# Shaping a minibinder for uroporphyrinogen-III synthase

An arginine near the start of a target helix marks this site, offering a binder both a positive side chain and a backbone amide. Beside it lies a largely hydrophobic stretch that includes phenylalanine, leucine and isoleucine. The target is uroporphyrinogen-III synthase from a Nitrososphaerota archaeon, and the binder is a helical protein of 65 residues.

Target sequence: MKAEHAWRVVITRSHEGNAELARKLRAVGMEPVPLDLLSLLPVEDWSEVDRRLSKLRSYDWVLFTSPVGVRYFAERMRHLGFGPGWEAPPRVGAVGERTADALRSNGVRVDFVPEHFLSISLGVELPGPGGRVLLLRGDIGEKAILSRLAGRGFTTEDVAIYRTKGLRVADIRPIRDADVVIFGSPSAVEALCGSLPEGSLTEVKGKIAACIGPVTAGAARSHGFSHIVEPDAHTFDSVVEAIRRIGTGA

Starting binder: MTDEIKDKVFEAFYELVKKGKEKEVLGIGKKLAGIDTDDLEELSEKLKYFDEDNYEEVLEEAKKQ

A model of the two together, with the target as the first chain:
Amino acid sequence: MKAEHAWRVVITRSHEGNAELARKLRAVGMEPVPLDLLSLLPVEDWSEVDRRLSKLRSYDWVLFTSPVGVRYFAERMRHLGFGPGWEAPPRVGAVGERTADALRSNGVRVDFVPEHFLSISLGVELPGPGGRVLLLRGDIGEKAILSRLAGRGFTTEDVAIYRTKGLRVADIRPIRDADVVIFGSPSAVEALCGSLPEGSLTEVKGKIAACIGPVTAGAARSHGFSHIVEPDAHTFDSVVEAIRRIGTGA
Amino acid sequence: MTDEIKDKVFEAFYELVKKGKEKEVLGIGKKLAGIDTDDLEELSEKLKYFDEDNYEEVLEEAKKQ
Repeated sequence: MKAEHAWRVVITRSHEGNAELARKLRAVGMEPVPLDLLSLLPVEDWSEVDRRLSKLRSYDWVLFTSPVGVRYFAERMRHLGFGPGWEAPPRVGAVGERTADALRSNGVRVDFVPEHFLSISLGVELPGPGGRVLLLRGDIGEKAILSRLAGRGFTTEDVAIYRTKGLRVADIRPIRDADVVIFGSPSAVEALCGSLPEGSLTEVKGKIAACIGPVTAGAARSHGFSHIVEPDAHTFDSVVEAIRRIGTGA
Repeated sequence: MTDEIKDKVFEAFYELVKKGKEKEVLGIGKKLAGIDTDDLEELSEKLKYFDEDNYEEVLEEAKKQ
């Protein structure tokens, strides 16, 4: 056996980004191990969504809390043959300007954006005096928005239009066996560290944390990663080169 | 129980932003929830996926503001 094995490098990017980064790592003799910490995926069964979209005009409000929900909505409306540029009713609420911009880019009017861009703000600030609400969001969300709407006389149907795939304890086993973990964002560091019990974090914090930039490296330092690698440039090509240099003693 | 404390955090953050303390809410997000953003909408979305072990600390800090 060689004195040194091919380095196992965990990749914590989206599935599409993982494929390209994996190719780059293989090109330098490393073993990429993709690990999706959080993925947003289409629902497995569209029947509940389709039923409600076919009767969209029966609602007084349709609400969106994310540009992702808007994208799935627009794509599904097109699939069902409803076309771009549909007309109200219902009136359309967005949690904030990013979501409102996504709606407008898809030809959907926006009738309400709350003063403060928190999902609960839709529940508190939605113009009354009640009515039927369709809330199109992910399968994970806080319930406070629903309580606030109910308390104001709204009848709300909370319908998932996309689902979340998250990291499980078994899903993080590849990190324990890895030499390096690549973090592409501070959110990836936070997601990993927030997903693990304290005892497991101690073991994982001994791994080399290869971070795309100083904000990501700051997050890794704050969580106590003991070996942090920052590239010369804020690109994944530079991250791979930085890892290669450490792996070869350069 | 875990869902209940998440709702309390969203309620507390709403009270803070109503008082003009959006910067403090974003600071709590960075420091205690590990959500490094200056965009309240992004904080709102990502907070839904935050590990619930730390929500109690987030709630306590929000109440101090």

Every structure and outcome here comes from computation, and no affinity has been measured. Each variant is compared with the parent sequence, meaning the best design up to that point.

## 1. E41R

Binder Glu41, in helix 3, rests against target Val95, Gly96, Arg98 and Phe117. It hydrogen-bonds to the backbone of Glu97, Arg98 and Thr99, and to the Thr99 side chain. What happens when it becomes arginine?

Prediction: E41R is a far poorer predicted binder, with no reliable placement on the target. Backbone amides at the start of a helix suit a carboxylate, and arginine, a positive hydrogen-bond donor, probably cannot satisfy them.

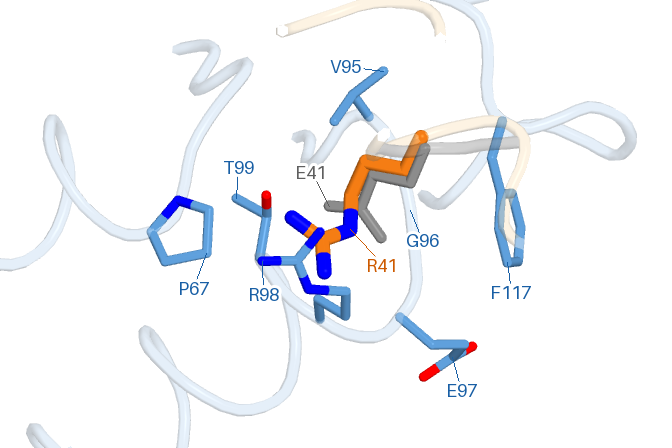
E41R laid onto the parent pose, with the old side chain gray, the new one orange and target residues, including Arg98 and Thr99, blue. In every panel, a dashed line is a polar contact in that particular model; the text counts only contacts that most of the models share.

## 2. E41I

Glu41 also touches nonpolar surface on target Val95 and Phe117. How does hydrophobic isoleucine fare in its place?

Prediction: The mutation is predicted to weaken binding greatly, and no dependable pose emerges. Nonpolar contact apparently cannot replace the carboxylate's hydrogen bonds.

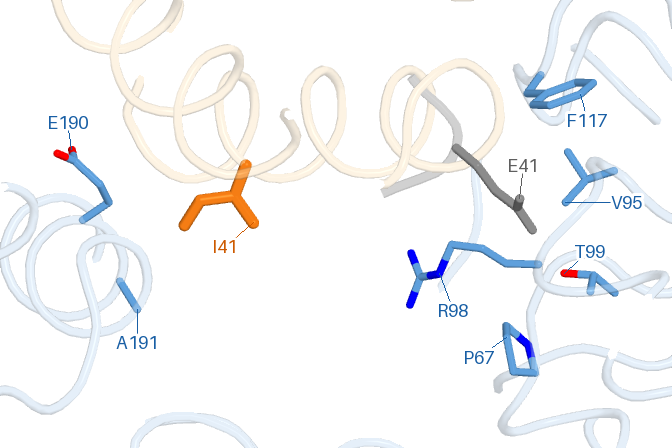
E41I on the parent pose, near target Val95, Arg98 and Phe117.

## 3. D39Y

Binder Asp39, in the loop before helix 3, leans on target Arg98 and forms a salt bridge with it. What does tyrosine do here?

Prediction: Modelled binding is much weaker, and the binder's position becomes uncertain. An aromatic ring can stack on arginine, but losing aspartate's charge or its fit in the loop may matter more.

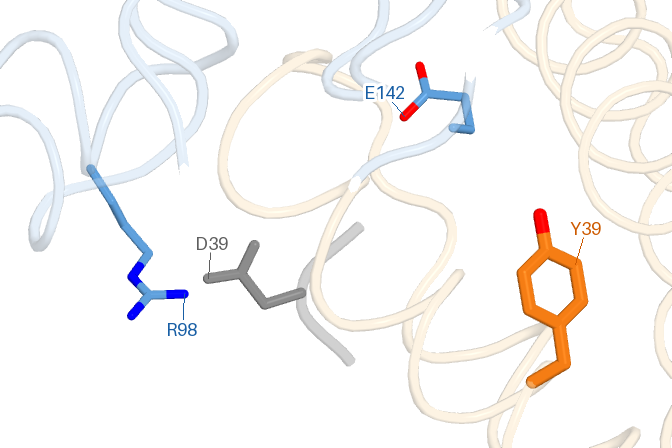
D39Y on the parent pose, with target Arg98 and Glu142.

## 4. E41G

Binder Glu41 reaches the target backbone from Glu97 to Thr99. What follows if glycine removes that side chain altogether?

Prediction: This is a much poorer predicted binder, without a trustworthy pose. Glycine leaves nothing to reach those amides and may also loosen helix 3.

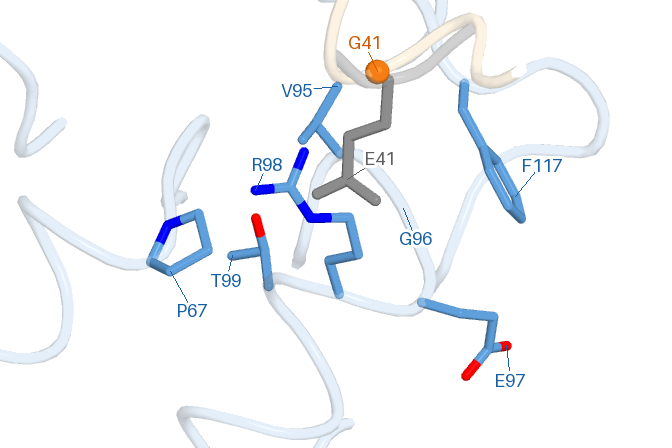
E41G on the parent pose, beside target Glu97, Arg98 and Thr99.

## 5. F10N

In helix 1, binder Phe10 lies against target Ile120 and Glu142. How does a smaller, polar asparagine compare?

Prediction: F10N is predicted to weaken binding. Asn10 keeps Glu142 but loses Ile120, while binder Lys6 parts from target Glu142 and binder Tyr49 from target Thr164. Reduced hydrophobic surface is a plausible cause.

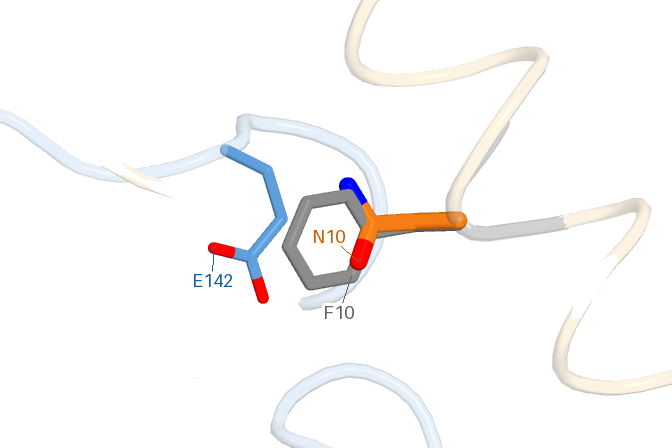
F10N in the variant's pose, next to target Glu142.

## 6. E41K

Binder Glu41 runs past target Val95 and Phe117 to bond with Thr99. What about lysine, also flexible but oppositely charged?

Prediction: Expected binding weakens sharply, and the complex cannot be modelled with confidence. An ammonium group is probably unwelcome beside both the target's backbone amides and Arg98.

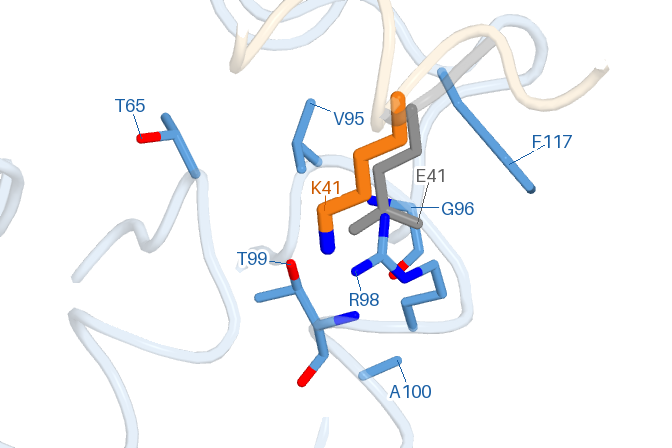
E41K on the parent pose, among target Val95, Arg98 and Thr99.

## 7. D39E

Binder Asp39 pairs with target Arg98. Glutamate keeps the charge and adds one methylene, so what is the effect?

Prediction: D39E is a far poorer predicted binder and finds no reliable pose. Charge alone therefore seems insufficient. Aspartate often caps the start of a helix, and its shorter reach may help organize helix 3.

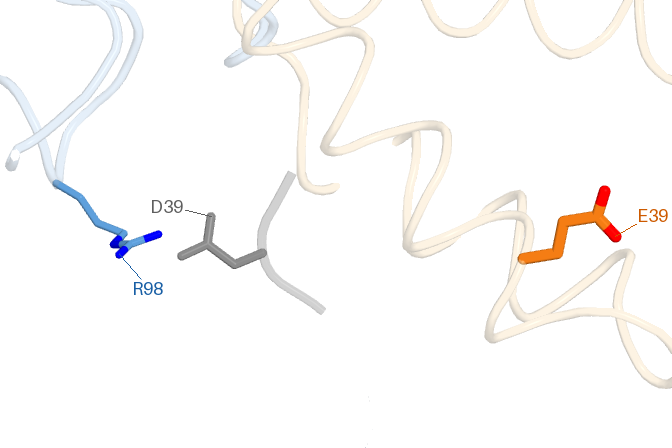
D39E on the parent pose, facing target Arg98.

## 8. E41D

Binder Glu41 presents its carboxylate to target Glu97, Arg98 and Thr99. How does aspartate, with the same group on a shorter stem, perform?

Prediction: The shortening is predicted to weaken binding severely, leaving the docking unresolved. The carboxylate presumably needs glutamate's full length to meet the target backbone.

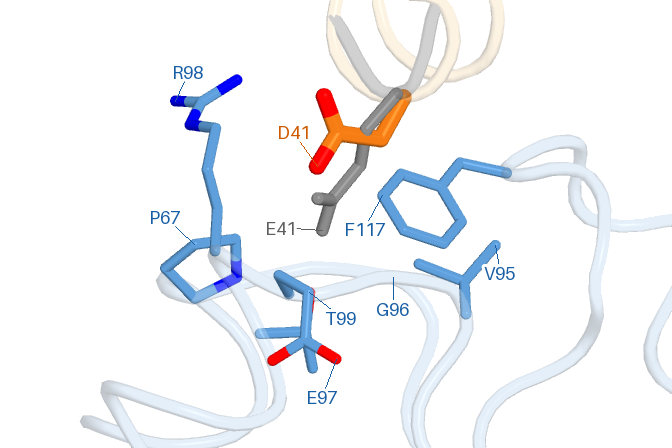
E41D on the parent pose, by target Glu97, Arg98 and Thr99.

## 9. S44N

Binder Ser44, in helix 3, touches target Leu118 and hydrogen-bonds to the Ser119 backbone. What does the larger asparagine bring?

Prediction: Computed binding is about the same, and the parent sequence stays. Asn44 keeps these contacts and adds a hydrogen bond to the Ser119 side chain. Elsewhere, binder Asn54 gains a bond to the target His234 backbone, but binder Phe10 and Tyr49 lose target Ile120 and Thr164, respectively. The gains and losses may cancel.

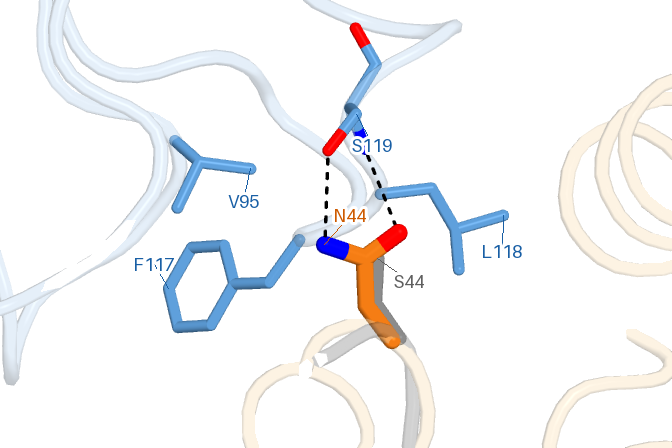
S44N in the variant's pose, with target Leu118 and Ser119.

## 10. E45K

Binder Glu45, also in helix 3, hydrogen-bonds to target Tyr162. What comes of reversing its charge with lysine?

Prediction: The result is a much poorer predicted binder with no convincing placement. Lysine cannot accept that hydrogen bond, and its charge may sit badly near target Arg98.

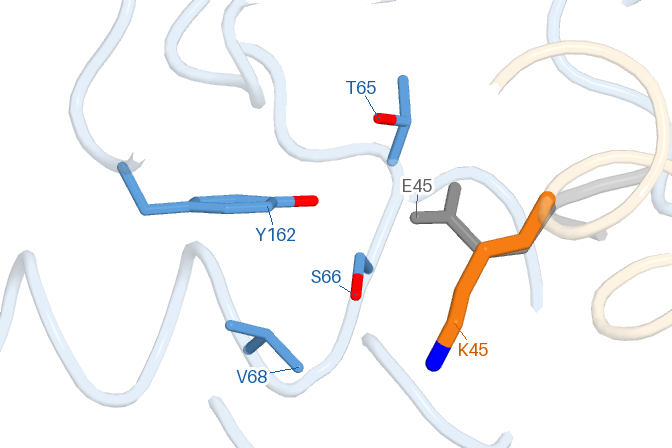
E45K on the parent pose, near target Ser66 and Tyr162.

## 11. I35L

Binder Ile35 sits in a loop and makes no lasting contact with the target. Does switching to its isomer, leucine, matter?

Prediction: I35L is predicted to weaken binding greatly, and the pose becomes unreliable. Interface contacts do not explain this, though isoleucine's shape might support the binder's own fold.

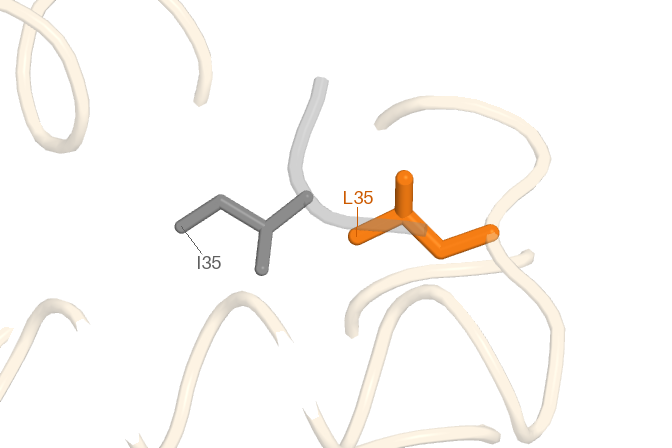
I35L on the parent pose, with no target residue close enough to draw.

## 12. E41S

Binder Glu41 hydrogen-bonds to target Thr99 and the neighboring backbone. How does serine, with its small hydroxyl, fare?

Prediction: Modelled binding is far weaker, with no well-defined complex. Serine is polar but probably lacks both the reach and the charge this spot favors.

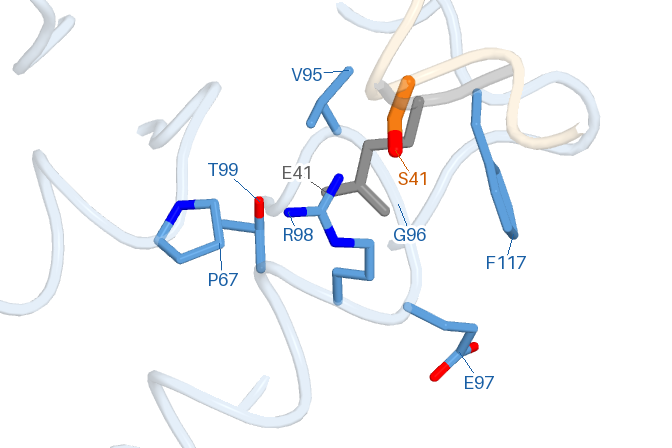
E41S on the parent pose, beside target Gly96, Arg98 and Thr99.

## 13. F10W

Binder Phe10 covers target Ile120 and Glu142. What happens when its ring grows into tryptophan?

Prediction: Predicted binding hardly changes, so the mutation is not kept. Trp10 retains both partners and reaches target Leu118, but the pose shifts and binder Lys48 loses its hydrogen bond to target Thr65. The surface seems to tolerate a larger aromatic without rewarding it.

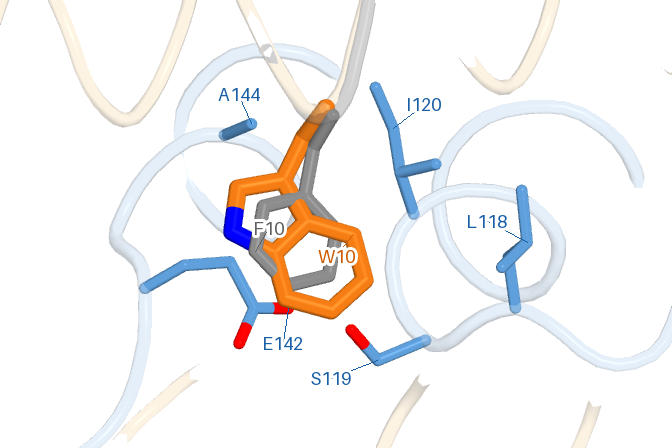
F10W in the variant's pose, with target Leu118, Ile120 and Glu142.

## 14. V17L

Binder Val17, in helix 1, nestles against target His116 and Leu118. What does leucine's extra carbon do?

Prediction: V17L is a comparable predicted binder and is not carried forward. Leu17 touches the same residues, and binder Tyr14 gains contact with target His116. Either aliphatic side chain appears adequate.

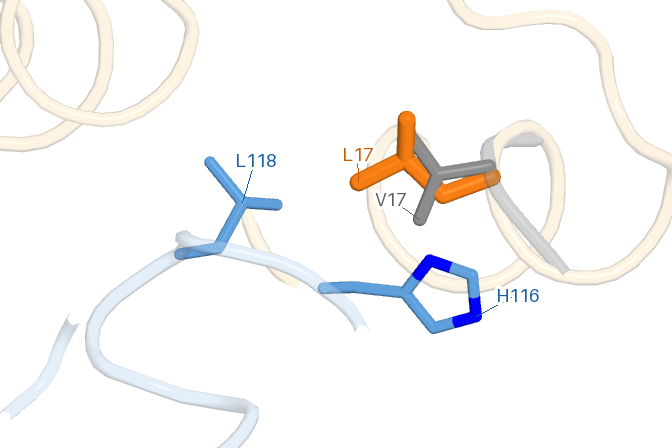
V17L in the variant's pose, against target His116 and Leu118.

## 15. K48N

Binder Lys48 ends helix 3, hydrogen-bonding to target Thr65, touching Gly141 and lying near the likewise positive Arg137. How does neutral asparagine compare?

Prediction: K48N is predicted to strengthen binding, and this variant becomes the parent sequence. Asn48 keeps target Gly141 and trades the Thr65 bond for bonds to Ser119 and the Glu142 backbone. In the shifted pose, binder Asp53 bonds to target Thr216, although binder Asp7 approaches the negative target Glu142. Relief from Arg137 repulsion, together with the new hydrogen bonds, probably accounts for the gain.

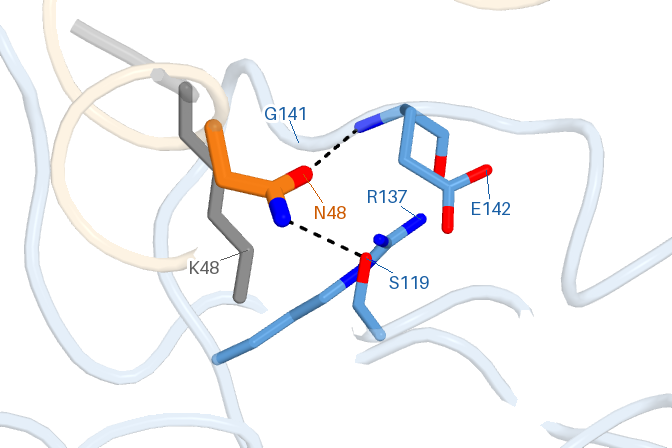
K48N in the variant's pose, among target Ser119, Arg137, Gly141 and Glu142.

## 16. N54T

In the parent sequence, now carrying K48N, Asn54 of helix 4 has no persistent target partner. What is the effect of threonine?

Prediction: N54T gives a better predicted binder and joins K48N in the parent sequence. Thr54 has no regular partner either, but the binder shifts and its Tyr49 regains target Thr164. Hydrogen bonds from binder Ala33, Asn48 and Asp53 to target Arg13, Ser119 and Thr216, respectively, disappear. These contacts do not readily explain the gain, which may be indirect.

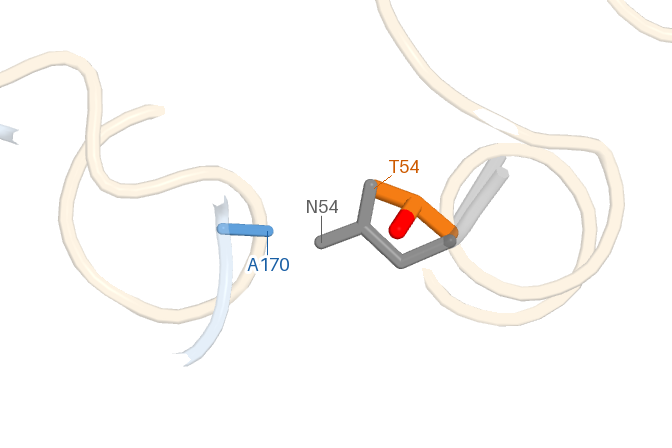
N54T in the variant's pose, with target Ala170.

## 17. A33N

Binder Ala33, in helix 2, now makes no consistent contact with the target. What follows from a larger, polar asparagine?

Prediction: Expected binding weakens drastically, and the binder has no assured placement. Contacts offer no explanation, but asparagine favors helices less than alanine does and may disturb the fold.

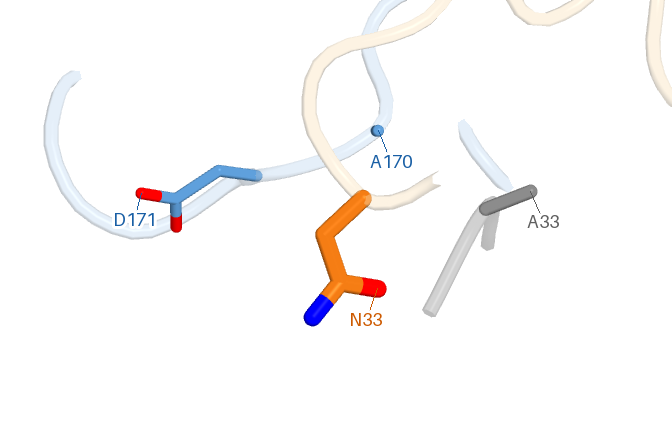
A33N on the parent pose, near target Ala170 and Asp171.

## 18. K6G

Binder Lys6, in helix 1, hydrogen-bonds to the backbone of target Ile140 and lies along Glu142. What does glycine do here?

Prediction: K6G is a far poorer predicted binder. Gly6 holds no target contact, the pose moves, and neighboring Asp7 loses its packing and hydrogen bond with target Ala144. The missing side chain and a more flexible helix may both contribute.

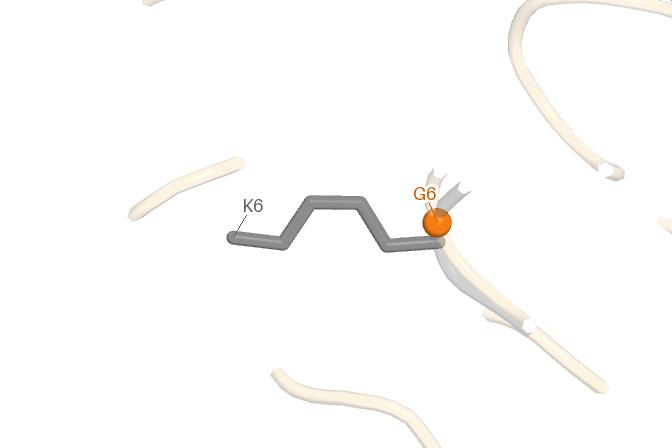
K6G in the variant's pose, with no target residue close enough to draw.

## The resulting design

The best design is K48N/N54T, a far better predicted binder than the start, with a confidently modelled interface.

Final binder: MTDEIKDKVFEAFYELVKKGKEKEVLGIGKKLAGIDTDDLEELSEKLNYFDEDTYEEVLEEAKKQ

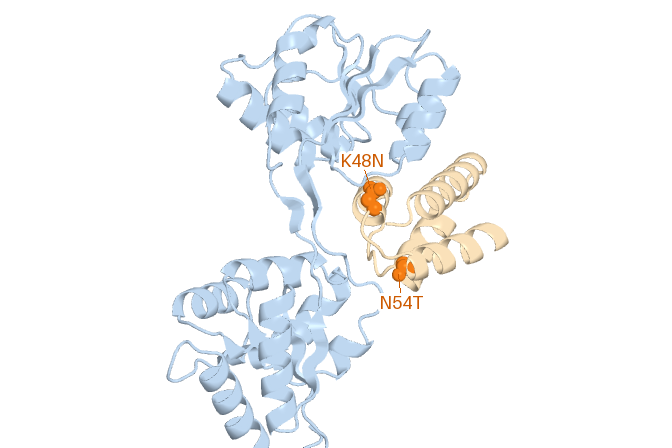
The whole final complex, with the target pale blue, the binder pale orange and the K48N/N54T side chains as orange spheres.

## What does this target want from a binder?

The predictions most consistently favor glutamate at binder position 41, reaching the target backbone from Glu97 to Thr99. Shorter, hydrophobic and positive replacements all fare much worse. Nearby, they favor binder Asp39 over glutamate or tyrosine, and Glu45 over lysine. In the final model, Glu45 bonds to target Ser66 and takes over the salt bridge to Arg98.

Along binder helix 1, they favor an aromatic at position 10 and accept valine or leucine at 17, facing the surface around target Leu118 and Ile120. Binder Lys6 is preferred to glycine. Binder Asp7, Glu11, Tyr14, Leu40 and Tyr49 also line the interface, though no variant tests them.

At binder position 44, serine and asparagine serve about equally, while at 48 neutral asparagine is favored over a lysine near target Arg137. Away from direct contact, the predictions prefer binder Thr54, Ala33 and Ile35. They argue against assuming that a conservative mutation is harmless, since one methylene or one moved branch can greatly weaken modelled binding.